# Designing a minibinder against a Rotaria UBC core domain-containing protein

The target is a UBC core domain-containing protein from Rotaria, of which this sequence may be a single domain: MSLVRILKEIRDLEGGSAETNLTIGPAQENPDPLHYQATMIGPNGSPFEDGIYVLDILFRENHPFSPPIIKCLTRTFHPNIDEDGNIYVDVLHHNWDPSLTIEKTLLSIQSILSSPDVDTPSSGNSTAAYVFLQNRTEYETIARECTQKYAM

Its site spans several strands, neighbouring helices and loops, and the C-terminus.

The starting binder is a helical protein of 92 residues: PSEKMRQEAKLLLKASRNYVERYEEGKEPPFPAFVVFAIVLHRAKKEGKSDPAVRRLYEKLDRLNEEYRRSGDGFRLFKKTIEAVEKFLREN

A model of the two together, with the target as the first chain:
């Protein structure tokens, strides 16, 4: 049953390693069992380092057979995150697998912050992708400034 | 207190200090501080059922949250949150 699976995944993340730099909790005080919010710390060595990124997580009723809907509520400058907070990572789309957990999914999102996917024609922020490809120093400057302004 | 509770308290302390610092500099305070507060409040509520130190932290944060709901004063919320979380970490 989807709710039992979701609650197990939430509890496992709550009890998981502090080294992942992930937190999770209900999105509201009178909780919707499908709706959560998480925080994710930007990876060391990236322009997102030390940033606190808030993710809005909505599980689907047929979980785990469809991916959760996850948006980044923290404003950021990243090739795979658009201005509405939509996150373009393969595990949320064509590479979703019912064996994936919310923890694994969030770790994949955290990883894309360090290693943007710019190999396919753009989904996300085309300006950030363009700058990433053309001038890595400028990309890191803009992204770091955005982190300092909105994520810290 | 659990290792995760201590780690989340440290994150809340960092976020609260950043909020207060930005506010005092006349800059826009960071949005994530409120979400971190909500998450830590929730964990403290759950773990405070079985851990008196966590219960005391929960009760303080819950009162601060209620004051914030009436006042809208985020600076006061996070300034007092710093004091509460520093005490918790020092004692545990």
């Amino acid at each position: 049953m989807s709710l039992v699976r979701i609650l197990k995944e939430i509890r496992d993340l709550e009890g998981g390693s502090a080294e992942t730099n992930l937190t999770i909790g209900p999105a509201q005080e009178n909780p919707d069992p499908l709706h959560y919010q998480a925080t994710m710390i930007g990876p060391n060595g990236s322009p997102f380092e030390d940033g606190i990124y808030v993710l809005d997580i909505l599980f689907r009723e047929n979980h785990p057979f469809s991916p959760p809907i996850i948006k980044c509520l923290t404003r950021t400058f990243h090739p795979n995150i658009d201005e509405d907070g939509n996150i373009y990572v393969d595990v949320l789309h064509h590479n979703w697998d019912p064996s994936l957990t919310i923890e694994k999914t969030l770790l994949s999102i955290q990883s894309i912050l360090s290693s943007p996917d710019v190999d396919t024609p753009s989904s996300g922020n085309s300006t950030a992708a363009y700058v990433f490809l053309q001038n890595r120093t400028e990309y890191e400057t803009i992204a770091r400034e955005c982190t300092q302004k909105y994520a810290m | 207190p659990s290792e995760k509770m201590r780690q989340e308290a440290k994150l809340l302390l960092k976020a609260s200090r950043n909020y207060v610092e930005r506010y005092e500099e006349g800059k826009e305070p960071p949005f994530p501080a409120f979400v971190v507060f909500a998450i830590v409040l929730h964990r403290a509520k759950k773990e405070g059922k079985s851990d008196p130190a966590v219960r005391r932290l929960y009760e303080k944060l819950d009162r601060l949250n209620e004051e914030y709901r009436r006042s809208g004063d985020g600076f006061r919320l996070f300034k007092k949150t710093i004091e509460a979380v520093e005490k918790f970490l020092r004692e545990n």

None of these binders has been made or tested, so all structures and outcomes are computed. Each design is built from and compared with the best so far, called the reference. Mutations are always in the binder.

## Helix 2 and the target's C-terminus

Following Pro32→Gln and Arg43→His, the complex is predicted to be much more stable. Both lie in helix 2. Proline only packs against target Ile52, Val54 and Ala151, whereas glutamine hydrogen-bonds to the backbone of target Ile52 and Tyr150 while keeping most of that packing. His43 exchanges arginine's bond to the backbone of target Glu14 for bonds to its side chain and to the backbone of target Ile24. The new hydrogen bonds probably help, though neither mutation is isolated. This design becomes the reference.

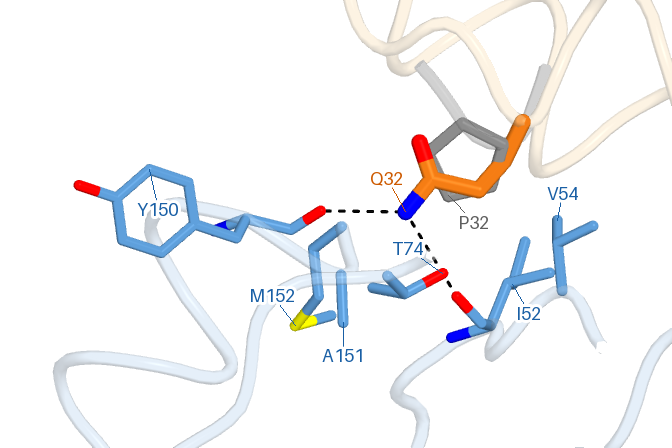
Pro32→Gln, with the old side chain gray, the new one orange, and target residues including Ile52, Val54 and Tyr150 blue. In every panel, a dashed line is a polar contact in that particular model; the text follows the consensus of the predictions, so the two can differ.

Between the reference and a design with Arg22→Trp, Phe31→Ala and Val36→His, the better predicted binder is the reference, by far. The variant cannot be placed reliably, so only the old contacts offer clues. Binder Arg22 bonds to the target's C-terminal backbone, Phe31 rests on target Val54, Leu73 and Thr74, and binder Val36 grazes the strands. Removing the arginine's donors or the phenyl ring could each be costly.

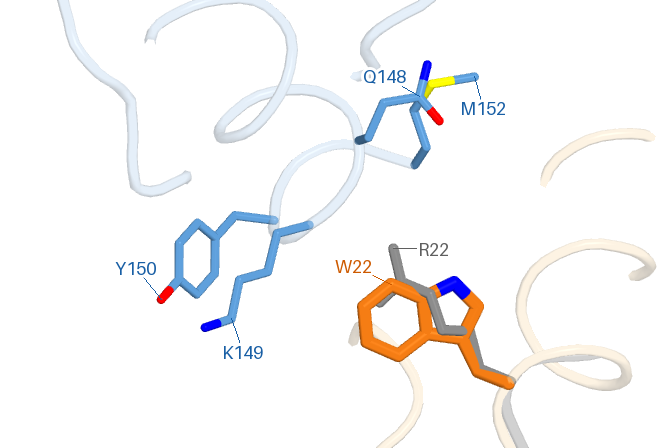
Arg22→Trp, overlaid on the reference pose beside target Gln148, Lys149 and Met152.

Introducing Arg22→Lys and Arg69→Lys raises the predicted affinity. Lys22, in helix 1, keeps the backbone bonds to target Gln148 and Met152 but drops the one to Lys149. In helix 3, Lys69 preserves the salt bridge to target Glu29. Binder Lys14 gains packing on target Ile52, but the contacts do not clearly explain the improvement. Both mutations are carried forward.

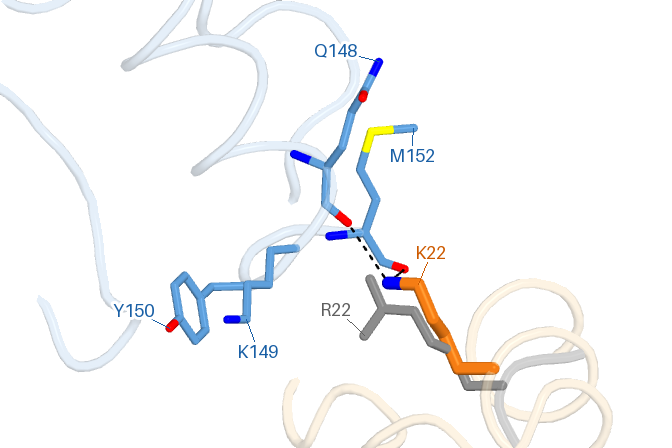
Arg22→Lys beside target Gln148, Lys149 and Met152.

## Across the target's strands

The design with Gln32→Leu, Ile39→Gln and Lys69→Tyr is expected to bind far more weakly than the reference, and its position on the target is uncertain. Leucine cannot reproduce glutamine's side-chain hydrogen bonds, position 39 turns polar where it lay against target Thr23 and Ile24, and tyrosine lacks the charge that paired with target Glu29. Any of these could contribute.

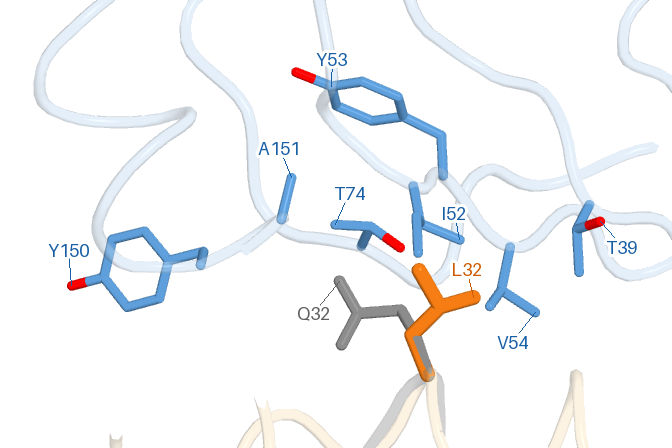
Gln32→Leu, overlaid on the reference pose near target Ile52, Val54 and Tyr150.

After Lys14→His, Val35→Tyr and Val36→Asn, the modelled complex is much less stable, with no dependable arrangement. In the reference, Lys14 contacts target Asp50 and Ile52, Val35 sits on target Val54, and Val36 only brushes target Thr39 and Ile52. Tyrosine may be too bulky for valine's place, although the other mutations could matter as much.

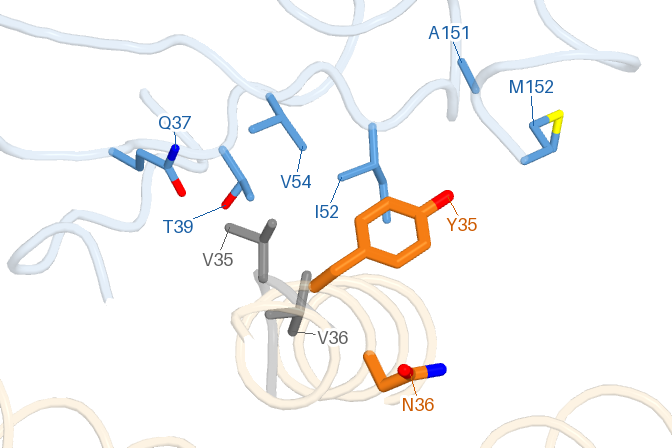
Val35→Tyr and Val36→Asn with target Gln37, Thr39, Ile52 and Val54.

Of the reference and a design with Glu8→Lys and Val35→Met, the predictions strongly favor the reference. No trustworthy binding geometry emerges. The first mutation reverses a charge beside target Thr23, and the second lengthens the side chain over target Val54. Crowding at position 35 is again plausible but unproven.

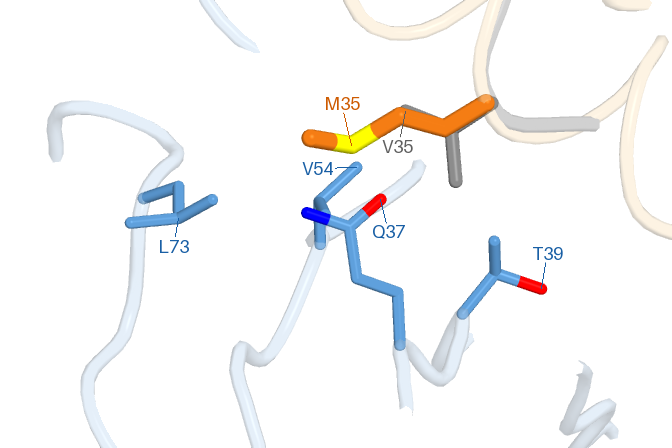
Val35→Met, overlaid on the reference pose near target Gln37, Val54 and Leu73.

## Helix 1 and its neighbours

Introducing Glu8→Ser and Lys14→Tyr lowers the computed affinity. The short serine loses glutamate's contact with target Thr23. Tyrosine keeps the backbone bond to target Asp50 but no longer packs against that residue. Helix 2 also seems to loosen: binder Ile39 leaves target Thr23, and binder His43 loses its hydrogen bond to target Glu14.

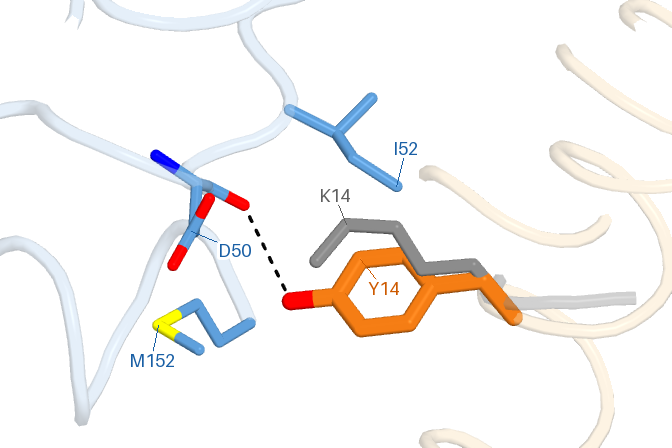
Lys14→Tyr beside target Asp50, Ile52 and Met152.

The design with Gln7→Phe, Glu21→Arg and Glu83→Ala is expected to bind more strongly, and becomes the reference. Where glutamine touched only target Ala18, the phenyl ring also covers Asn21, Thr23 and Ile41. Position 21, previously without a steady partner, now bonds to the backbone of target Met152, while position 83 in helix 4 still has none. Binder Lys14 also gains a salt bridge to target Asp50. Added burial and polar contacts probably share the credit.

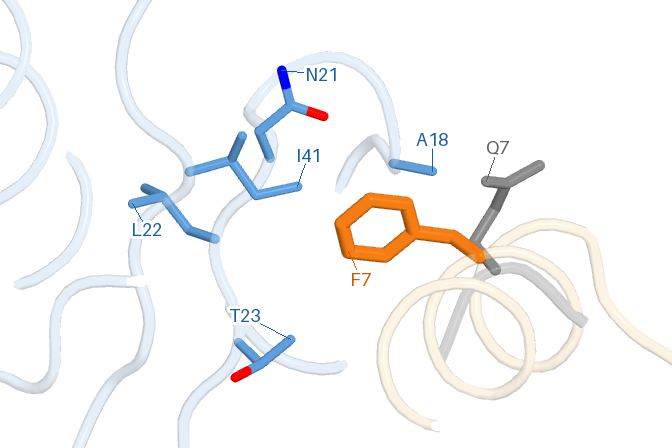
Gln7→Phe among target Ala18, Asn21, Thr23 and Ile41.

Following Asn18→Ile and Gln32→Tyr, the predicted complex is less stable. Position 18 leans on target Met152 either way. Tyrosine still packs on the strands, but trades glutamine's backbone bonds to target Ile52 and Tyr150 for one to Ala151. Binder Lys14 loses its salt bridge and binder Pro30 leaves target Met152, suggesting that the ring disturbs its surroundings.

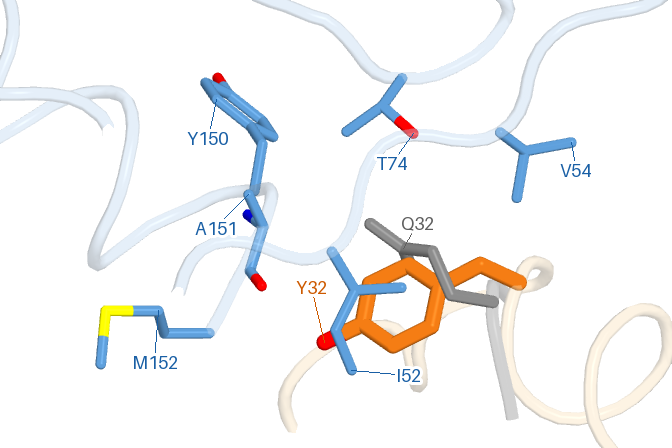
Gln32→Tyr near target Ile52, Val54, Tyr150 and Ala151.

Between the reference and a design with Leu11→Tyr and Ala15→Val, the reference is the better predicted binder. Tyrosine keeps leucine's contacts with target Ile41 and Ile52, reaches Thr23 and hydrogen-bonds to Thr39. Position 15 skims target Ile52 as before. However, binder Phe7 loses most of its packing, so the neighbouring rings may compete for the same surface.

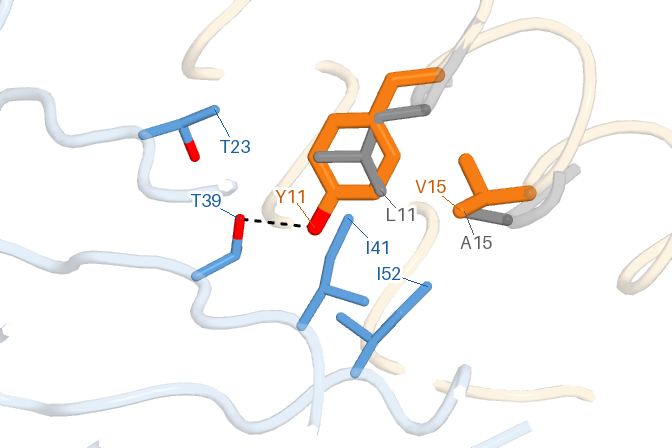
Leu11→Tyr and Ala15→Val with target Thr23, Thr39, Ile41 and Ile52.

Introducing Phe7→His and Lys22→Trp reduces the modelled affinity. Histidine hydrogen-bonds to target Asn21 but gives up Thr23 and Ile41. Tryptophan rests against target Lys149 without lysine's backbone bonds, and binder Lys14 loses its packing and salt bridge. Helix 1 appears less well held at both ends.

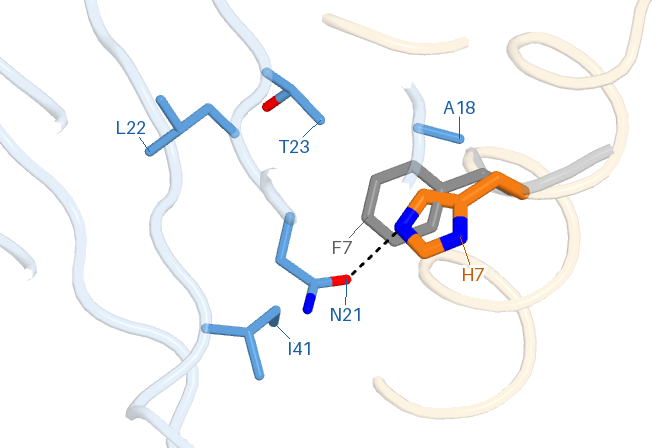
Phe7→His among target Ala18, Asn21, Thr23 and Ile41.

The design with Phe7→Tyr and Leu11→Tyr is expected to bind far more weakly than the reference. Tyr7 bonds to target Asn21 but leaves Thr23 and Ile41. Binder Tyr11 occupies that patch and loses leucine's contact with target Ile52. As in the earlier Leu11→Tyr design, the larger residue seems to displace the ring at position 7.

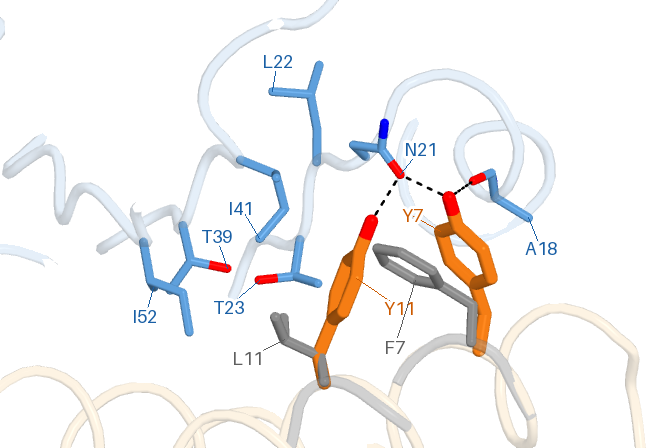
Leu11→Tyr and Phe7→Tyr with target Asn21, Thr23, Ile41 and Ile52.

## The centre and edges of the site

With Gln32→Tyr and Val35→Ser, the computed complex is less stable. Tyrosine again bonds to the backbone of target Ala151 instead of Ile52 and Tyr150. Serine stays on target Val54 and adds a hydrogen bond to Gln37, but binder Arg21 and Pro30 lose their hold on target Met152. Both Gln32→Tyr designs fall behind, which suggests that glutamine fits better, although neither changes it alone.

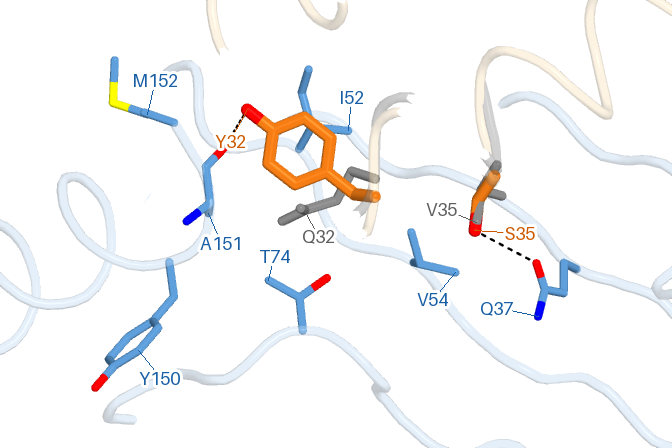
Gln32→Tyr and Val35→Ser with target Gln37, Ile52, Val54 and Ala151.

Of the reference and a design with Lys22→Arg and Ser50→Lys, neither is predicted to bind better, so the reference stands. Arginine keeps only the backbone bond to target Lys149, and binder position 50 has no lasting target contact before or after. Either basic residue appears acceptable at position 22.

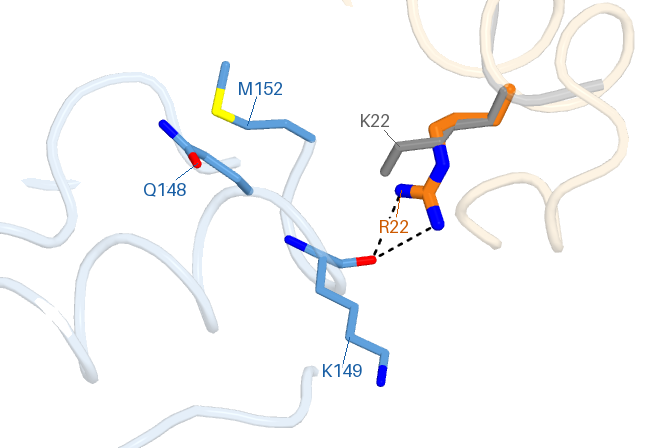
Lys22→Arg beside target Gln148, Lys149 and Met152.

Introducing Lys4→Trp and Ile39→Ser lowers the predicted affinity. Near the start of helix 1, tryptophan lies against target Glu14 and Thr23, giving up lysine's bond to the backbone of target Leu13. Serine hardly reaches target Thr23 and Ile24, which isoleucine covered. Either loss could explain the decline.

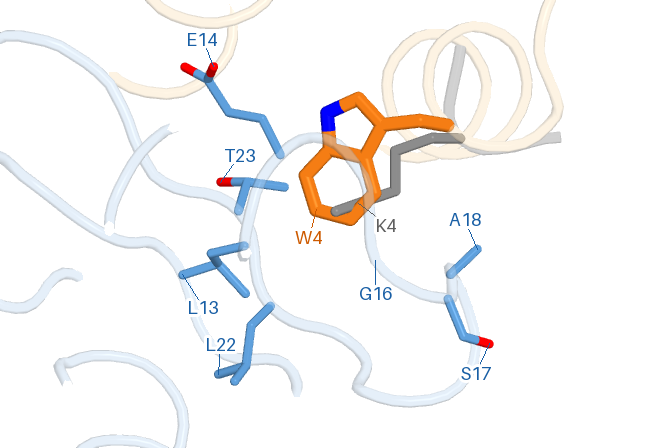
Lys4→Trp near target Leu13, Glu14, Ala18 and Thr23.

## The whole interface

The best design overall carries Gln7→Phe, Glu21→Arg, Arg22→Lys, Pro32→Gln, Arg43→His, Arg69→Lys and Glu83→Ala. It is predicted to bind far better than the start, with a confidently modelled interface.

Its sequence is: PSEKMRFEAKLLLKASRNYVRKYEEGKEPPFQAFVVFAIVLHHAKKEGKSDPAVRRLYEKLDRLNEEYKRSGDGFRLFKKTIAAVEKFLREN

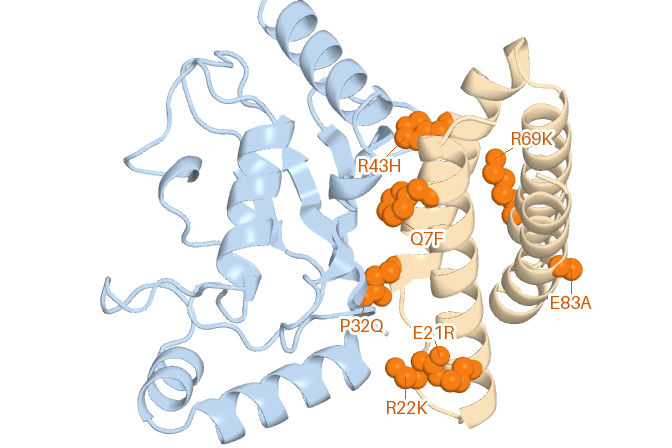
The final complex, with the target pale blue, the binder pale orange and side chains that differ from the start as orange spheres.

The predictions favor a binder that covers the target's strands with well-fitted nonpolar side chains: Phe7 and Leu11 in helix 1, and Phe31, Val35 and Ile39 in helix 2. They also favor hydrogen-bond donors that reach the target's backbone, supplied by binder Gln32 and His43, Lys4, Arg21, and lysine or arginine at 22. Binder Lys14, Lys46 and Lys69 complement target Asp50, Glu14 and Glu29, respectively.

The predictions disfavor designs with tyrosine at binder position 11 or 32, leucine at 32, tryptophan at 22, larger residues at 35, or more polar residues at 7 and 39. Because the mutations come in groups, these preferences are inferences. A new hydrogen bond is best judged alongside the packing that its neighbours give up.